A minibinder against a Sulfuracidifex PIN domain protein

The target was a PIN domain-containing protein from Sulfuracidifex.

Target sequence: MIIVVAPSAYSLLPELAEIQKKENVVFYLTTMGISFALKHKIDVDSFLDVGFKVRAFSHKPPKVPGIEDYELEAALVAKELDGFLLTTDEKVKQRAEELGVKIIDLESLSRSS

Starting binder: MDELVEEIIEEAKSEGNEDAADMAYEFAKLLLEKKAGSLLKFVKRAKNLDELAEVLREAGYSDEAISEFFRIVLRVLRRWRRRRRRQ

All structures and binding effects described here are model predictions, and experiments might show something different.

1. Arg45Met + Glu64Arg + Arg71Tyr was predicted to bind far more weakly than the starting design, and could not be placed reliably on the target. Binder Glu64 had formed a salt bridge with target Lys53, and binder Arg71 another with Asp49, while Arg45 only grazed the target. Removing both charge pairs and putting arginine near a lysine probably hurt, though the individual effects could not be separated.

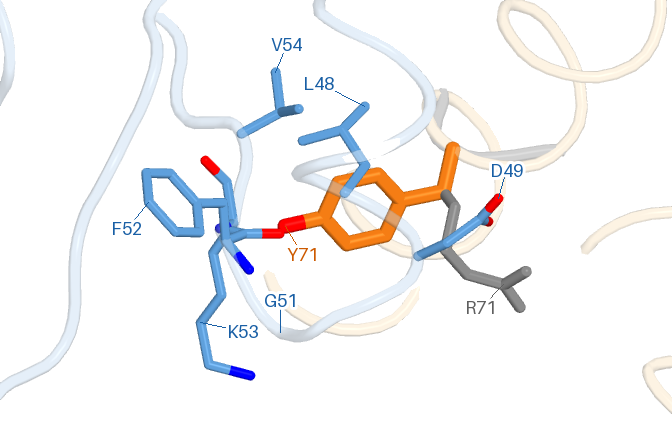
Arg71Tyr laid onto the earlier pose near target Leu48 and Asp49, with the old side chain gray, the new one orange and target residues blue. Only one of the repeated predictions is pictured each time, with dashes for its possible hydrogen bonds; only those that persist from model to model count as bonds in the text.

2. With Leu74Tyr, predicted affinity fell sharply and no convincing pose emerged. Leu74, in the binder's fifth helix, had rested against target Ile34, Leu38 and Leu48. Such a hydrophobic patch may offer no partner for a tyrosine hydroxyl, which is costly to bury without a hydrogen bond.

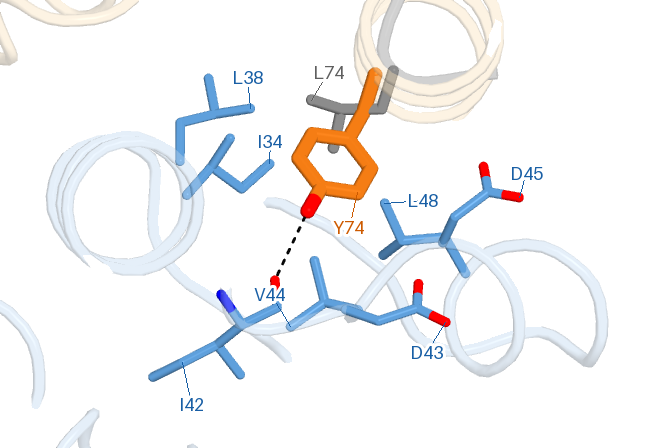
Leu74Tyr beside target Ile34, Leu38 and Leu48.

3. Phe27Leu + Ala46Pro was predicted to bind more tightly and became the current lead. Binder position 27 made no lasting target contact with either side chain. Pro46 kept alanine's contact with target Met32 and added Ser35, while binder Arg57 gained contact with Ser58. Proline often suits the start of a helix, here the fourth, but neither substitution was tested alone.

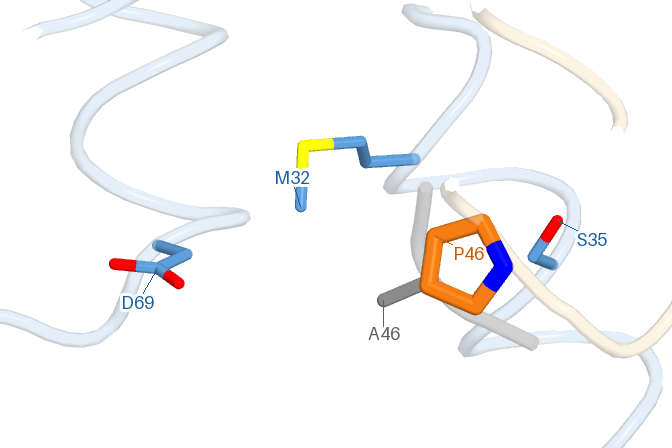
Ala46Pro with target Met32 and Ser35.

4. Predicted affinity fell with Leu49Phe + Glu64Gln. In the binder's fourth helix, Phe49 extended leucine's contacts from target Thr31 and Ile34 to Ser35 and Leu38, but neutral Gln64 gave up the Lys53 salt bridge. Binder Val43 also lost its backbone hydrogen bond to Ser35, and Lys44 its contact with Leu38. The larger ring may have crowded its neighbours, or the lost charge may have mattered more.

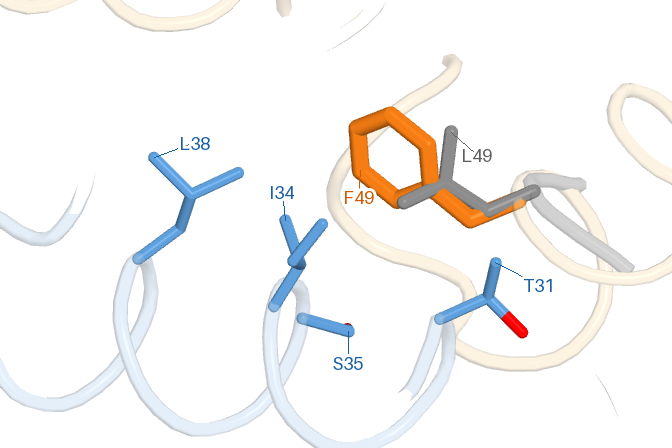
Leu49Phe among target Thr31, Ile34, Ser35 and Leu38.

5. Ser67Ala alone was predicted to bind much more weakly. Ser67, in the binder's fifth helix, had hydrogen-bonded to the backbone of Val54 in a target strand. Alanine still touched Val54 and also met Lys53, but had no hydroxyl to make that bond. The size of the loss suggested that this small polar contact anchored the helix.

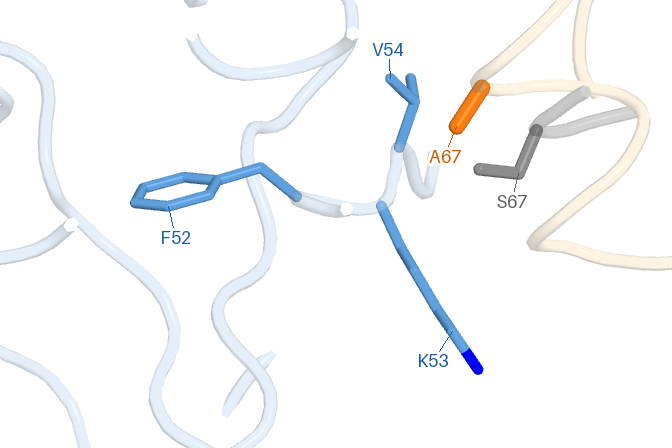
Ser67Ala next to target Lys53 and Val54.

6. For Val43Asn + Lys44Ser + Ser67Phe, predicted affinity dropped steeply and the binding position became uncertain. Val43 and Lys44, in the binder's third helix, had both leaned on target Leu38, with Lys44 also reaching Lys39. Short polar replacements would cover that leucine poorly, and phenylalanine could not supply serine's bond to Val54. Any of these could have contributed.

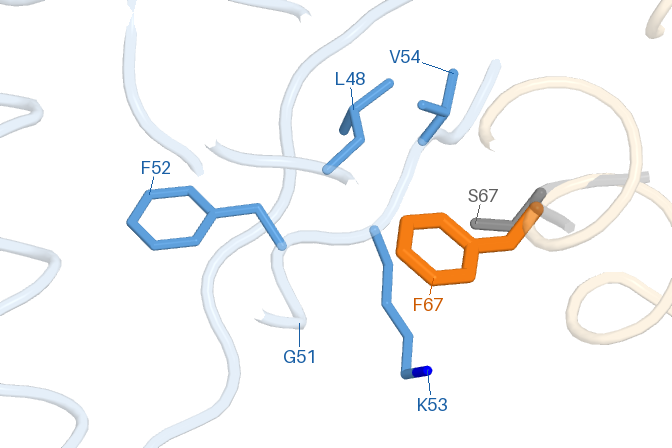
Ser67Phe laid onto the earlier pose beside target Phe52, Lys53 and Val54.

7. Arg71Tyr, now by itself, was predicted to bind far more weakly, with no dependable pose. In the current lead, binder Arg71 lay against target Leu48 without a steady salt bridge, so a broken charge pair did not readily explain the result. A rigid ring may have fitted less easily than a flexible arginine.

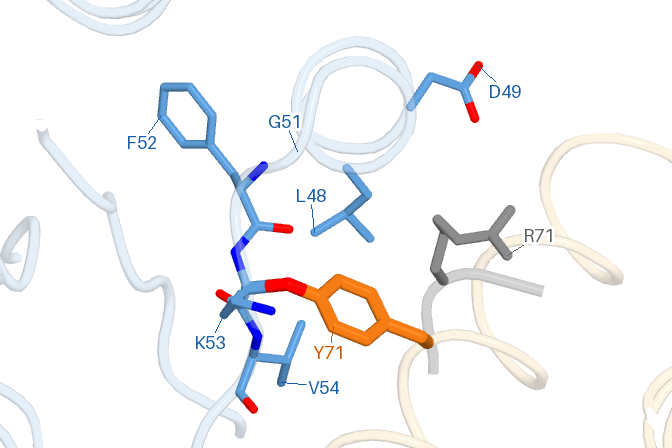
Arg71Tyr near target Leu48, Asp49 and Val54.

8. Lys44Arg + Ala53Gly + Phe70Gln brought a large fall in predicted affinity, and the complex could not be modelled with confidence. Binder Phe70 had spanned target Thr31 and Val54, a surface probably less suited to polar glutamine. Glycine may also have loosened the fourth helix, where Ala53 only brushed the target, and arginine may have disturbed Lys44's fit on Leu38 and Lys39. The causes remained entangled.

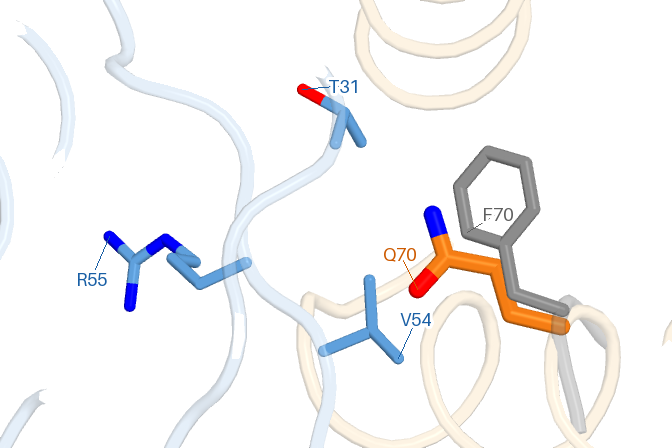
Phe70Gln laid onto the earlier pose near target Thr31, Val54 and Arg55.

9. Arg71Val + Arg75Asn was predicted to bind more weakly. Binder Val71 kept the contact with target Leu48, but Asn75 barely reached the surface where Arg75 had paired with Asp49. The salt bridge from binder Glu64 to Lys53 disappeared too. Removing positive charge opposite an acidic stretch of the target was a plausible cause.

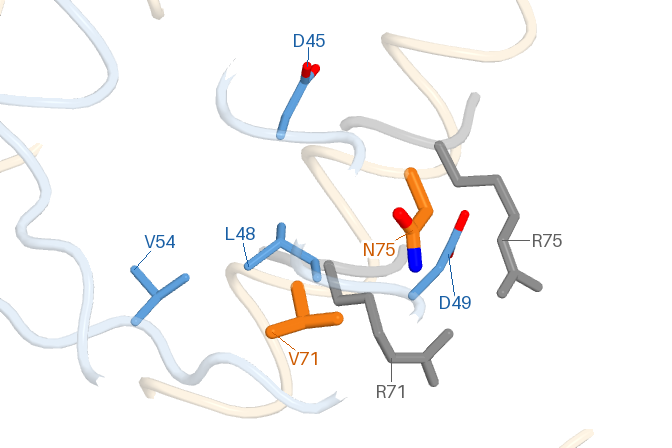
Arg71Val and Arg75Asn facing target Asp45, Leu48 and Asp49.

10. Predicted affinity rose with Val43Ala, which was carried forward. Binder Ala43 lost valine's contact with target Leu38 but kept the backbone hydrogen bond to Ser35, and binder Leu49 now touched Ser35 as well. Alanine favors helices more than valine does, and its smaller size may have let this part of the binder settle better.

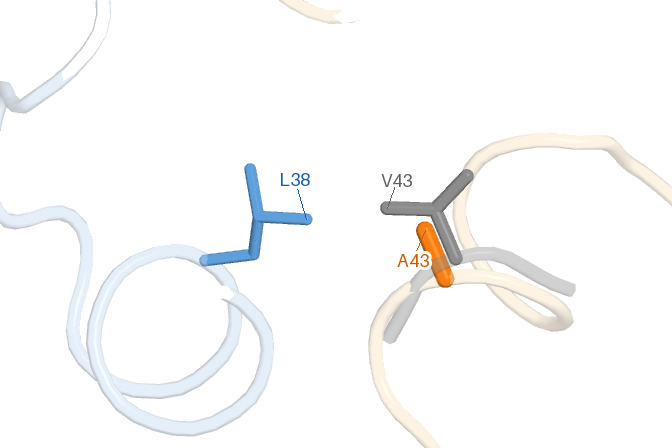
Val43Ala beside target Leu38.

11. Ser67Glu + Phe70Tyr + Arg78Leu was predicted to bind much more weakly, and no trustworthy arrangement was found. These fifth-helix substitutions replaced the serine bonded to target Val54, added a hydroxyl to the ring against Thr31 and Val54, and removed the arginine paired with Asp43 and Asp45. Losing Ser67 had already proved costly, so the other substitutions could not be judged.

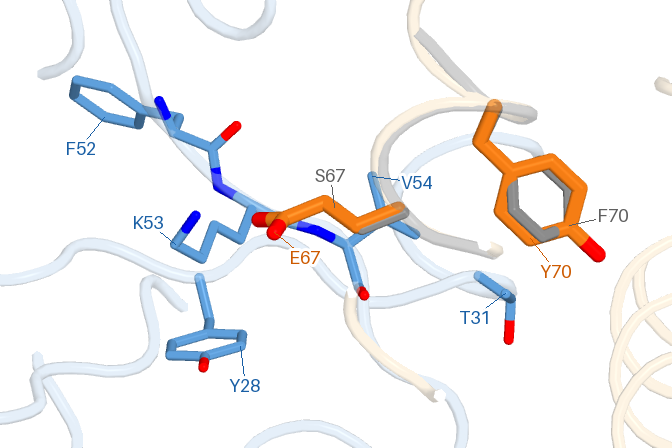
Ser67Glu and Phe70Tyr laid onto the earlier pose near target Thr31, Lys53 and Val54.

12. Glu54Arg raised predicted affinity and joined the current lead. Glu54, in the binder's fourth helix, had made no persistent target contact, whereas arginine lay against His59 and Lys60 in a target loop. With a lysine as neighbour, the gain probably came from the long side chain's reach and packing rather than from charge pairing.

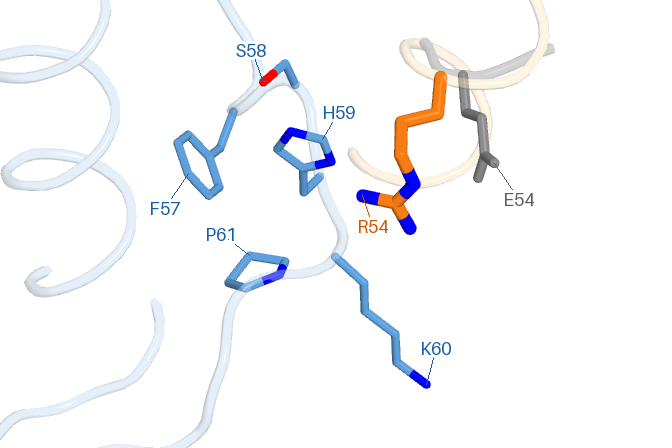
Glu54Arg alongside target Ser58, His59 and Lys60.

13. Leu77Phe left predicted affinity about the same and was not kept. Binder Leu77 had only skimmed target Leu38, while phenylalanine sat against it, and binder Arg81 gained a salt bridge to Asp45. The contacts did not explain why these additions brought no clear benefit.

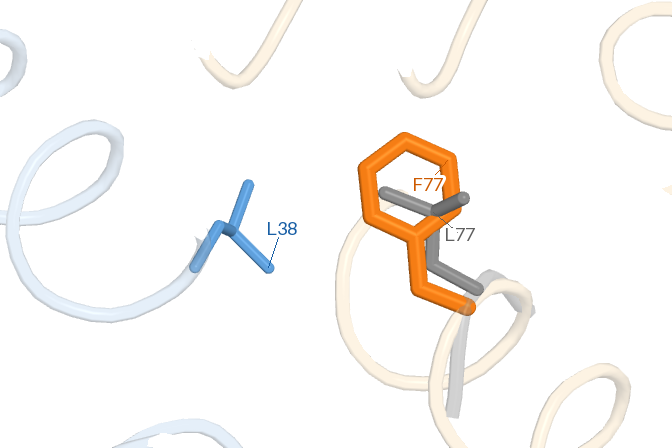
Leu77Phe next to target Leu38.

14. Arg71Tyr, tried again on a lead that now carried Ala43 and Arg54, was predicted to bind more weakly. This time a pose held: binder Tyr71 touched target Leu48 and replaced arginine's salt bridge to Asp49 with a hydrogen bond. However, binder Leu74 lost Leu48 and Arg75 lost its own bridge to Asp49, again suggesting that the ring fitted awkwardly.

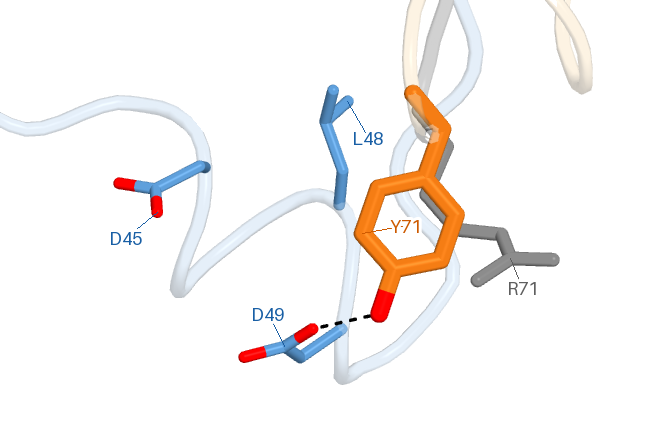
Arg71Tyr with target Asp45, Leu48 and Asp49.

15. With Ser67Val, predicted affinity fell a long way. Like alanine, binder Val67 touched target Lys53 and Val54 but could not hydrogen-bond to the strand. New hydrogen bonds from binder Asp50 to Thr31 and from Arg81 to the Leu38 backbone did not compensate, which again pointed to the serine hydroxyl.

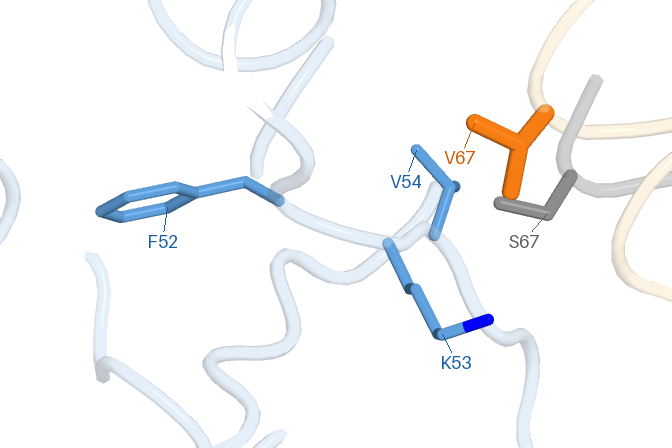
Ser67Val against target Lys53 and Val54.

16. Arg54Glu + Ser67Arg was predicted to bind far more weakly. Restoring binder Glu54 gave up the contacts with target His59 and Lys60. Arg67 bonded to the backbone of target Leu48 instead of Val54, and binder Asp63, Leu74 and Arg78 each lost packing. Both substitutions probably cost something, and a hydrogen bond elsewhere seemed no replacement for serine's.

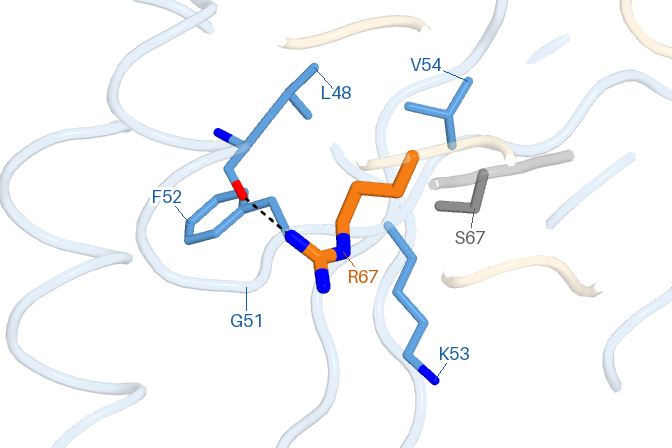
Ser67Arg near target Leu48, Lys53 and Val54.

17. Asp50Ser + Leu74Phe + Leu77Ile was predicted to bind more tightly and became the current lead. Binder Ser50 kept contact with target Met32 while removing a negative charge near Glu73. Phe74 retained Ile34, Leu38 and Leu48 and exchanged Asp45 for hydrophobic Val44, and Ile77 settled against Leu38. Binder Leu40 also reached Leu38, although Arg71 lost its Asp49 bridge and Arg54 its Lys60 contact. Less repulsion and fuller hydrophobic packing may both have helped, but no substitution was isolated. The contrast with Tyr74, tested on an earlier design, hinted that the hydroxyl had been the obstacle there.

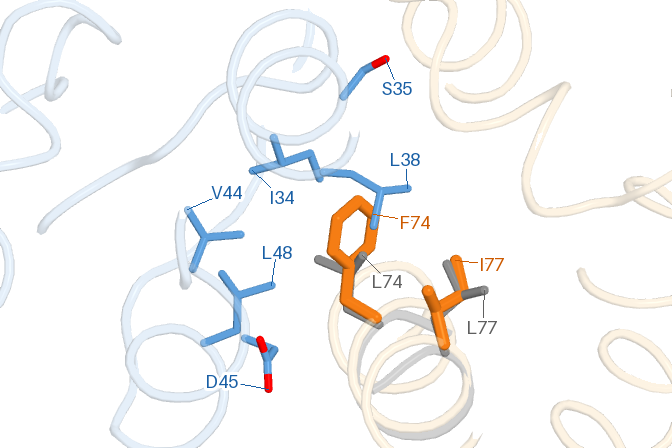
Leu74Phe and Leu77Ile with target Ile34, Leu38, Val44 and Leu48.

18. Asp63Glu made little difference to predicted affinity and was not adopted. Either acid at this fifth-helix position lay against target Arg55 and formed a salt bridge with it, although binder Arg54 lost contact with Ser58 in the variant. The charge appeared to be satisfied at either length.

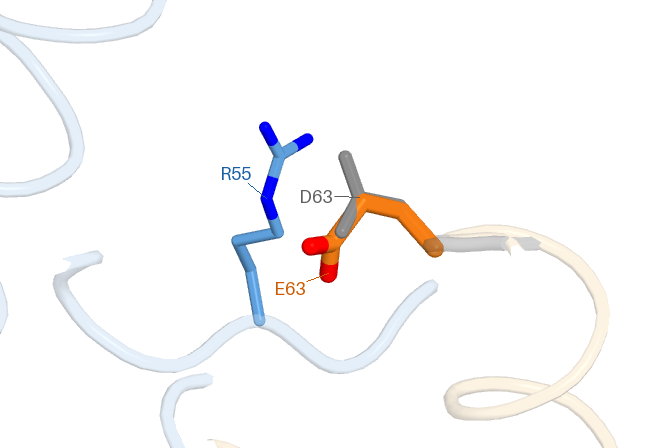
Asp63Glu facing target Arg55.

The best design overall was variant 17, carrying Phe27Leu + Val43Ala + Ala46Pro + Asp50Ser + Glu54Arg + Leu74Phe + Leu77Ile. It was predicted to bind far more tightly than the starting design, with a confidently modelled interface.

Final binder: MDELVEEIIEEAKSEGNEDAADMAYELAKLLLEKKAGSLLKFAKRPKNLSELARVLREAGYSDEAISEFFRIVFRVIRRWRRRRRRQ

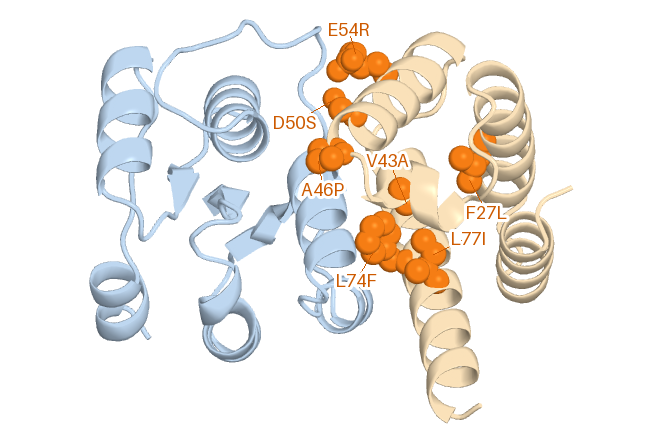
The whole final complex, with the target pale blue, the binder pale orange and side chains that differ from the start as orange spheres.

The predictions favored a binder whose fifth helix combined a precise hydrogen bond with hydrophobic packing. The clearest preference was for serine at binder position 67, bonded to the backbone of target Val54, since every variant that replaced it fared much worse. Binder Phe70 covered target Thr31, Ile34 and Val54, while Phe74 and Ile77 supplied nonpolar side chains for the patch around Leu38. Complementary charges flanked this core: an acid of either length at binder position 63 for target Arg55, Glu64 for Lys53, and Arg75 and Arg78 for Asp49 and Asp45. Flexible Arg71 lay over target Leu48.

Elsewhere, the predictions favored a small Ala43 in the binder segment whose backbone bonded to target Ser35, and a long Arg54 reaching the loop at Ser58 and His59. Binder Pro46 and neutral Ser50 beside target Met32 were supported only as parts of combinations. The changes to avoid were replacing Ser67, placing tyrosine at binder position 71 or 74 and, less certainly, stripping the flanking charges or making position 70 polar.